Q: What surface does this nanobody cover on its target, the GTPase EngC from Catenulispora?

Target: MGSQRLRALGWTEGHEKAFAVLQEAAGADLIPALVTEAGDGGCTAESATGALRATYGPNLLLSMAADPLRRPLTEDWIAVRRWPDGRATAEAILSRRVTLMRQEPSR

Starting nanobody: QVQLVESGGGLVQAEGSLRLSCLVSGDTFDFFYMGWYRQAPGKQREFVARIGMTDYTTYADSVRGRFTISKDNSKKTLYLQMGSLQPEDTAVYYCRLQNDYTYWGQGTQVTVSS

Modelled complex:
């Protein structure tokens, strides 16, 4: 009964612990998803049940306004909220993907 | 369609133990959260325990150390082992499974007499 799909996509215990913190703070149920395509208006991501499309939620939009590098990128894990009208919003980024050629901008 | 059926509730004396079961039937979905909630008469439904897909567990403070959540994937069953039961543990206990959707059982009554 554990999610085989999310584990196959790279879900780890570290992601689960980070997600649990977000879920405890939220007033609504959240869904973990792996971003496959991101743009200015929202993203497409893979959840336990398949692909979903999410726009950016208010708290994430505020974070992106404060720092554009905090926007969701491909291979980020995000927390998604689904609304009664069928839409979905990305509420937070759980973690940043690790890349082989990543450069730190802090100097 | 997914259905959840709780069992194992009943009347027990204080300091006693019970094991609740939640059998999952219907189409099989991957779930990332599986858990137990409870509702005492006149109160809001409250969180009891949760197990994630990596077996990471979380407990409400009021039950930590007395209750143990577990699952058996081959039997499609979620368990709650409840020990050192007290009258304040009296409630209807609901299992809850989550993927992109949330599924609730109908509940099983637990009554702890003093």
């Amino acid at each position: 009964m554990g999610s085989q799909r999310l584990r196959a996509l790279g879900w780890t215990e570290g992601h689960e612990k980070a997600f649990a913190v977000l879920q405890e703070a939220a007033g609504a149920d959240l869904i973990p998803a792996l971003v496959t395509e991101a743009g200015d208006g929202g993203c497409t991501a893979e959840s336990a049940t398949g692909a979903l499309r999410a726009t950016y939620g208010p708290n994430l939009l505020l974070s992106m306004a404060a720092d554009p590098l905090r926007r969701p990128l491909t291979e980020d894990w995000i927390a998604v909220r689904r609304w009664p009208d069928g839409r979905a919003t990305a509420e937070a980024i759980l973690s940043r993907r690790v890349t082989l050629m990543r450069q730190e901008p802090s100097r | 369609q997914v259905q959840l059926v709780e069992s194992g509730g009943g009347l027990v004396q204080a300091e006693g133990s019970l094991r609740l079961s939640c059998l999952v039937s219907g189409d099989t979905f991957d779930f990332f959260y599986m858990g137990w909630y409870r509702q005492a008469p006149g109160k809001q439904r409250e969180f009891v325990a949760r197990i994630g897909m990596t077996d990471y567990t979380t407990y409400a403070d009021s039950v930590r150390g007395r209750f143990t959540i577990s699952k058996d994937n081959s039997k499609k069953t979620l368990y709650l082992q409840m020990g050192s039961l007290q009258p304040e543990d009296t409630a209807v206990y609901y299992c809850r499974l989550q993927n992109d959707y949330t599924y609730w059982g109908q509940g099983t009554q637990v009554t702890v007499s003093s």

A: It covers the target's N-terminus, helical stretches spanning S3 to R7 and E13 to E24, and a patch including D29, I31, T49 and R82. Numbering is sequential along each chain, not by an antibody scheme. All structures and binding effects here are computed and would need checking by experiment.

Q: What does D30→Y + M53→F do to the nanobody?

A: It comes out far behind in the prediction. Originally, D30 in CDR1 hydrogen-bonds to the target's Q4 backbone, and M53 in CDR2 lies against target L6, R7 and W11. Rigid rings may fit poorly here, but the mutant cannot be placed reliably. The starting design remains the current lead.

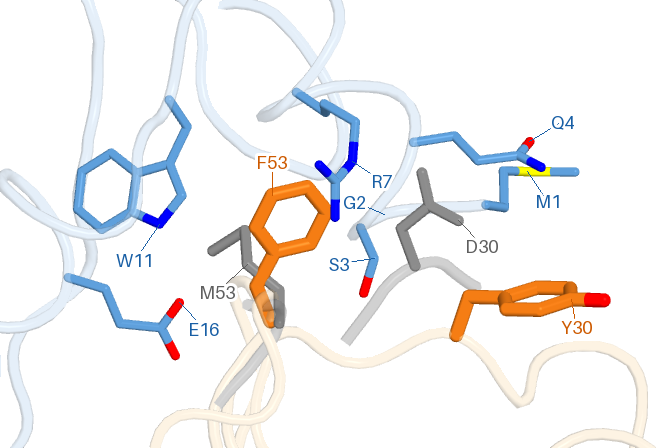
M53→F and D30→Y near target S3, Q4, R7 and W11, with old side chains gray, new ones orange and target residues blue. Here and below, any dashes link polar atoms that lie close in one sampled model; some don't hold up in repeat predictions, and the text doesn't count them.

Q: And Y33→K + G52→R + R96→L?

A: This is predicted to bind much worse, with no dependable pose. It removes the Y33 ring from target F19 and Q23, and the CDR3 salt bridge from R96 to target D29. Either loss could matter, as could the added bulk at 52.

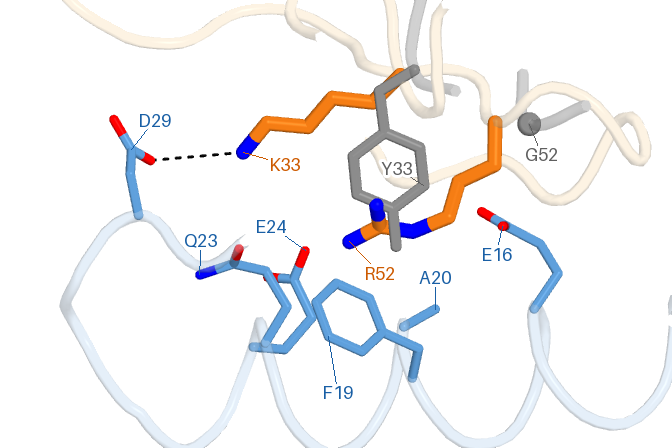
Y33→K and G52→R near target E16, F19 and Q23.

Q: What about G52→R + T54→E in CDR2?

A: It underperforms badly in silico. The lead's T54 hydrogen-bonds to target E16 and touches E13, so glutamate might be repelled, though the new arrangement is uncertain.

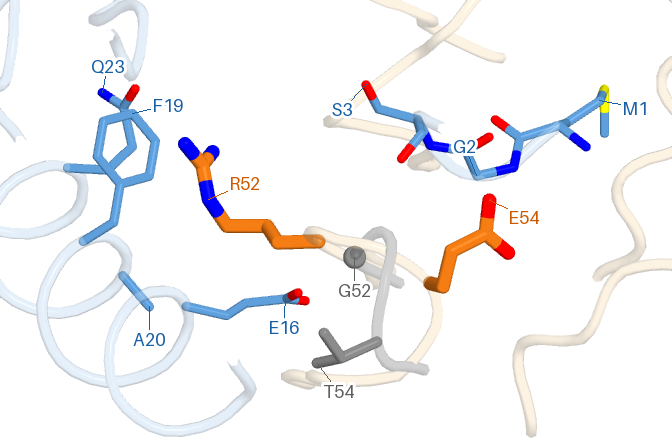
T54→E and G52→R, overlaid on the lead's pose, near target E16 and F19.

Q: How does M53→N + Q98→K fare?

A: It comes out ahead in the prediction and becomes the current lead. N53 gives up methionine's greasy contacts but hydrogen-bonds to the target's S3 backbone. In CDR3, K98 keeps glutamine's bond to the target's L30 backbone and adds a salt bridge to D29. Either replacement could be responsible.

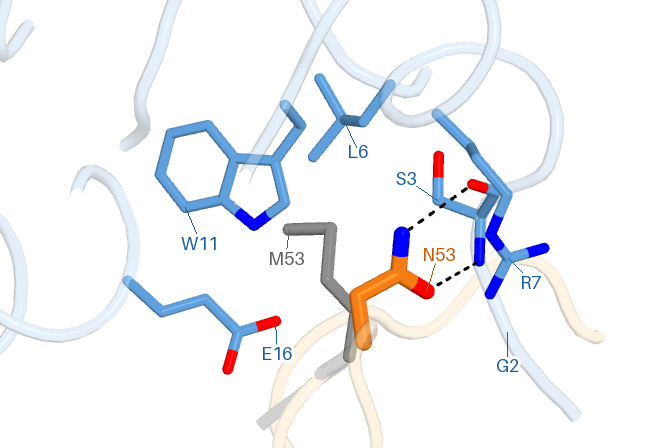
M53→N among target S3, L6, R7 and E16.

Q: What happens with F29→H + T54→D + Y101→F?

A: These are predicted to impair binding severely, leaving the pose unresolved. The lead's F29 rests against target M1, while Y101 only grazes R82. An acid at 54 again risks repulsion from target E13 and E16.

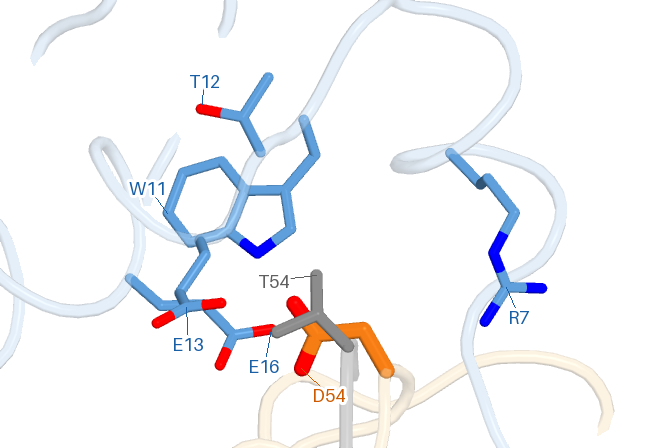
T54→D, overlaid on the lead's pose, near target E13 and E16.

Q: And N53→D + Y56→E + D100→E?

A: The mutant falls far behind in the prediction. The binder shifts, and D53 gains a salt bridge to target R7, but E56 puts negative charge beside target E13, where a ring used to sit. E100 still pairs with target R82 but loses aspartate's hydrogen bonds to S47, A48 and T49. The costs apparently outweigh the new bridge.

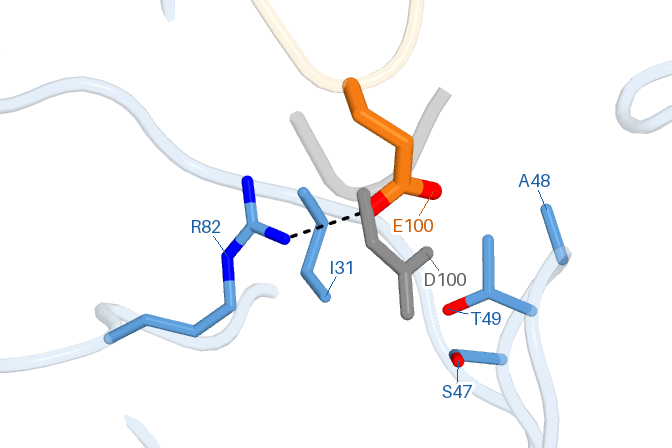
D100→E near target S47, T49 and R82.

Q: What comes of N53→R + L97→I + D100→G?

A: It is predicted to bind far worse, and its placement is unclear. Arginine could be repelled by target R7, and glycine cannot keep D100's salt bridge to R82. L97 has no lasting target contact to lose.

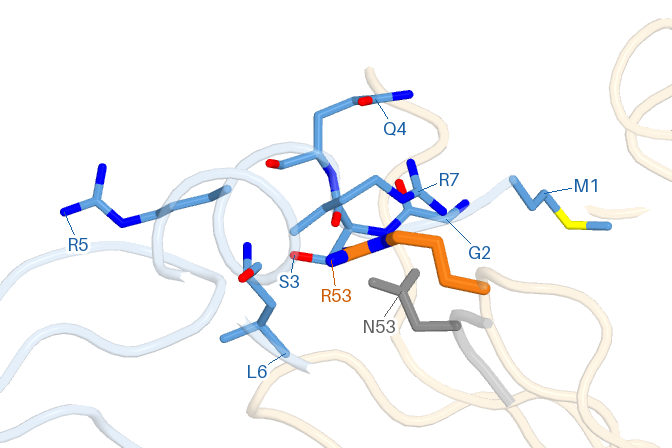
N53→R, overlaid on the lead's pose, near target S3 and R7.

Q: How about F31→A + K98→G?

A: In silico it underperforms heavily, without a trustworthy pose. Glycine removes the charge that pairs with target D29. F31 binds target S3 through its backbone, so its ring may matter for shaping CDR1.

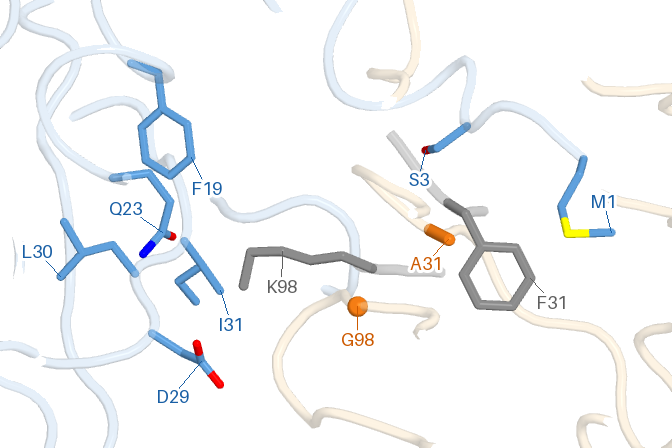
F31→A and K98→G near target S3, D29 and L30.

Q: And F29→N + F31→Y + G52→L?

A: A large impairment of binding is predicted. In the lead, F29 and F31 make backbone bonds with target G2 and S3, and G52 just brushes E16. Loop distortion or crowding is possible, but no firm pose shows which.

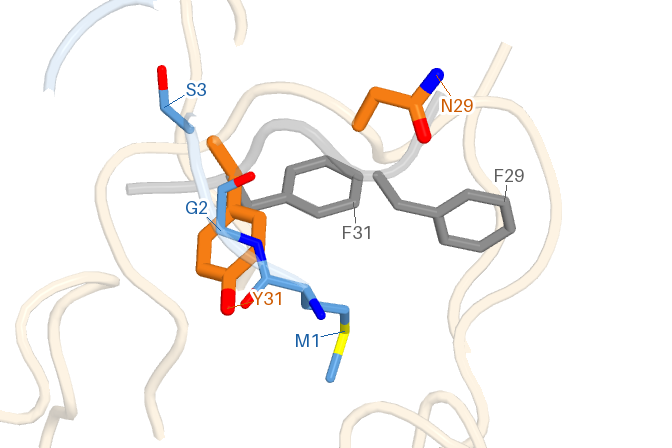
F29→N and F31→Y, overlaid on the lead's pose, near target M1, G2 and S3.

Q: What does D30→K + Y33→F + N53→R give?

A: It trails far behind in the prediction, with no settled geometry. Phenylalanine lacks the hydroxyl of Y33, which bonds to the target's backbone at E16 and A20. The new positive charges may also suit the region around target R7 poorly.

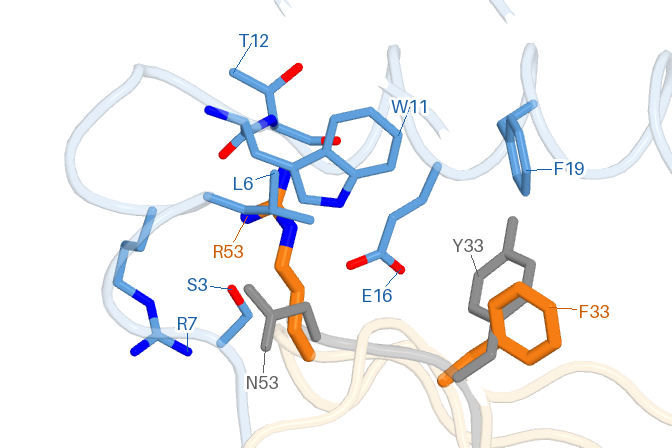
N53→R and Y33→F, overlaid on the lead's pose, near target R7, E16 and F19.

Q: What about F32→Y + Y56→W + N99→D?

A: This outperforms the current lead in silico and replaces it. The pose shifts, with Y32 keeping target L6 and P32 while adding S3 and F19. The larger W56 spreads across target E13, E16, K17 and A20 and hydrogen-bonds to E16. D99 loses asparagine's contact with T49. Broader aromatic coverage plausibly helps, though no replacement is isolated.

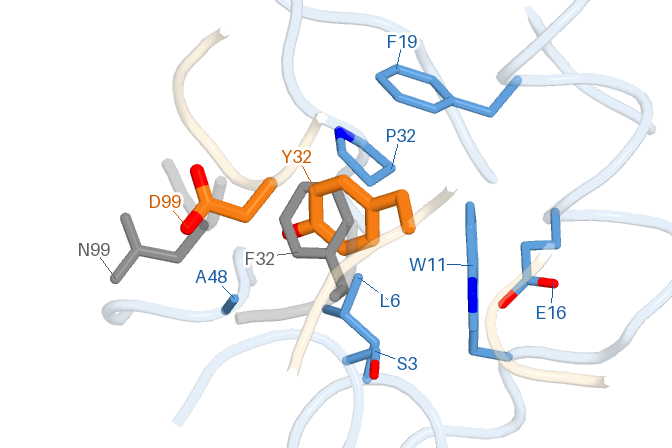
F32→Y and N99→D, with target S3, L6, F19 and P32.

Q: And restoring starting residues with Y32→F + N53→M + K98→Q?

A: That is predicted to bind much worse. F32 loses target S3 and F19, M53 trades a hydrogen bond to S3 for nonpolar contacts, and Q98 cannot form lysine's salt bridge to D29. The binder's R96 takes up D29, apparently without compensating.

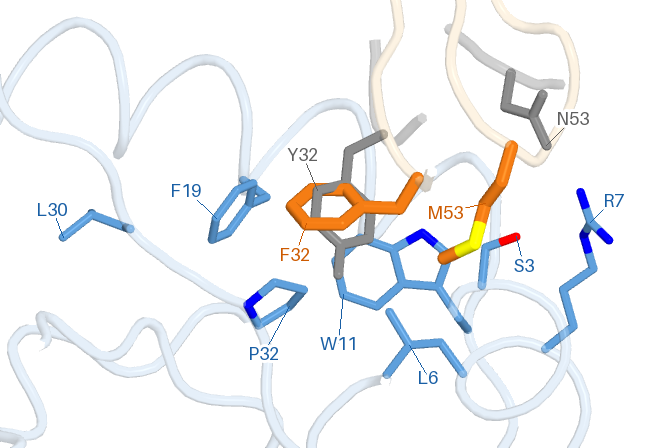
Y32→F and N53→M near target S3, L6 and F19.

Q: How does D30→N + Y32→T + R96→F do?

A: The prediction puts it far behind, with no credible pose. Threonine is probably too small to span target L6, F19 and P32. Also at stake are D30's hydrogen bonds at target G2 and S3, and R96's salt bridge, now to E24.

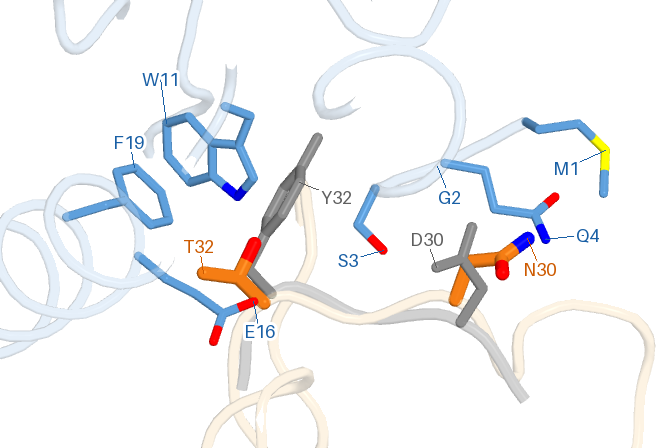
Y32→T and D30→N, overlaid on the lead's pose, near target G2, S3 and F19.

Q: What about N53→Q + T54→S?

A: The pair is predicted to impair binding. Q53 keeps its backbone bond to target E16 but loses the bond to S3. S54 makes only faint contact, where threonine hydrogen-bonds to target E13 and E16.

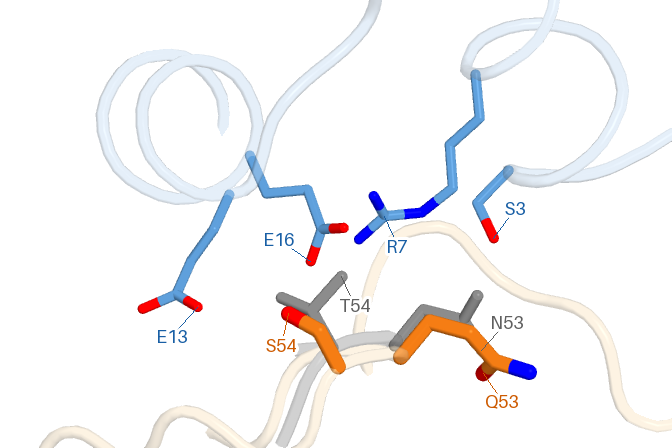
N53→Q and T54→S near target S3, E13 and E16.

Q: And G52→L + T54→I?

A: It underperforms by a wide margin in silico, and its position is uncertain. Isoleucine has no hydroxyl to offer the target's glutamates, and leucine may crowd a spot suited to glycine.

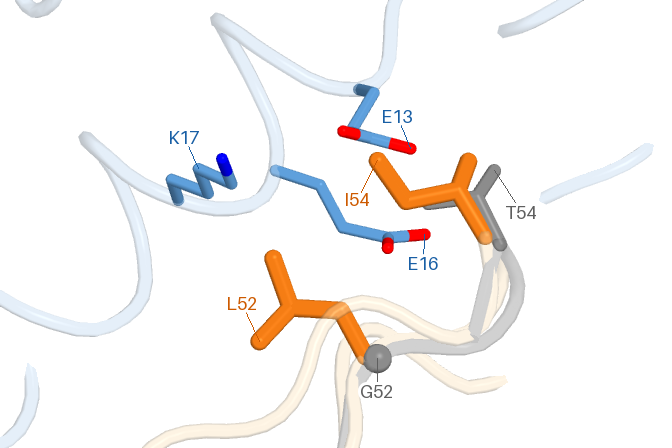
T54→I and G52→L, overlaid on the lead's pose, near target E13, E16 and K17.

Q: What does N53→Q + T54→S + Y101→G do?

A: It is predicted to bind better and becomes the current lead. Q53 lies against target S3 and Q4, S54 hydrogen-bonds to R7 and E16, and CDR1 gains backbone bonds to S3 and Q4. Since the pair alone comes out behind, Y101→G makes the difference in this setting. Glycine gives up contact with target R82, so local contacts do not explain the gain; a freer CDR3 might let the other loops settle.

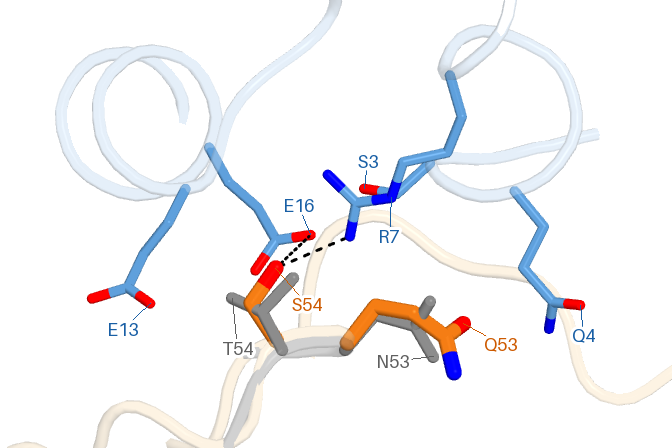
N53→Q and T54→S near target S3, Q4, R7 and E16.

Q: And Y33→F + R50→Q + T102→E?

A: These come out far behind in the prediction. Target E24 loses both Y33's hydrogen bond and R50's salt bridge. In CDR3, T102's hydrogen bond to target D29 gives way to a probably repulsive pairing of acids.

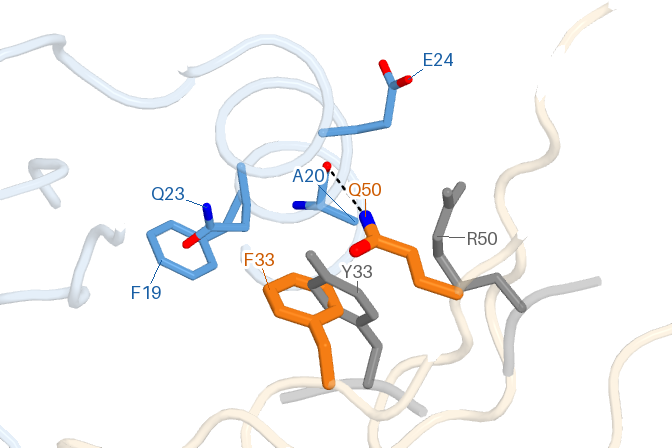
Y33→F and R50→Q near target F19, Q23 and E24.

Q: Which design is best overall?

A: The lead containing G101, predicted to bind far better than the start and with a confidently modelled interface. It carries F32→Y + M53→Q + T54→S + Y56→W + Q98→K + N99→D + Y101→G.

Its sequence: QVQLVESGGGLVQAEGSLRLSCLVSGDTFDFYYMGWYRQAPGKQREFVARIGQSDWTTYADSVRGRFTISKDNSKKTLYLQMGSLQPEDTAVYYCRLKDDGTYWGQGTQVTVSS

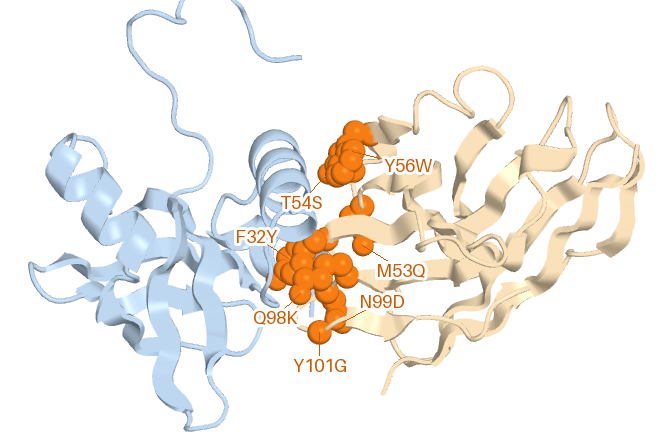
The final complex, target pale blue and binder pale orange, with side chains changed from the start as orange spheres.

Q: What does this target want from a binder?

A: The predictions favor aromatic coverage and partners for its acids, though most evidence comes from combined replacements. The binder's Y32 covers target L6, F19 and P32, Y33 meets F19 and E24, and W56 lies along E13 to A20. Binder R50 and R96 pair with target E24, and K98 with D29. D30 and the neighboring backbone hold the target's N-terminus, while D100 sits by I31 and R82.

They also favor glycine at 52, an amide at 53 and a small hydroxyl at 54, with Q53 and S54 coming out ahead only alongside G101. They disfavor acids at 54, 56 and 102, which face target acids, as well as bulk at 52, arginine at 53 and losing the hydroxyl of Y33.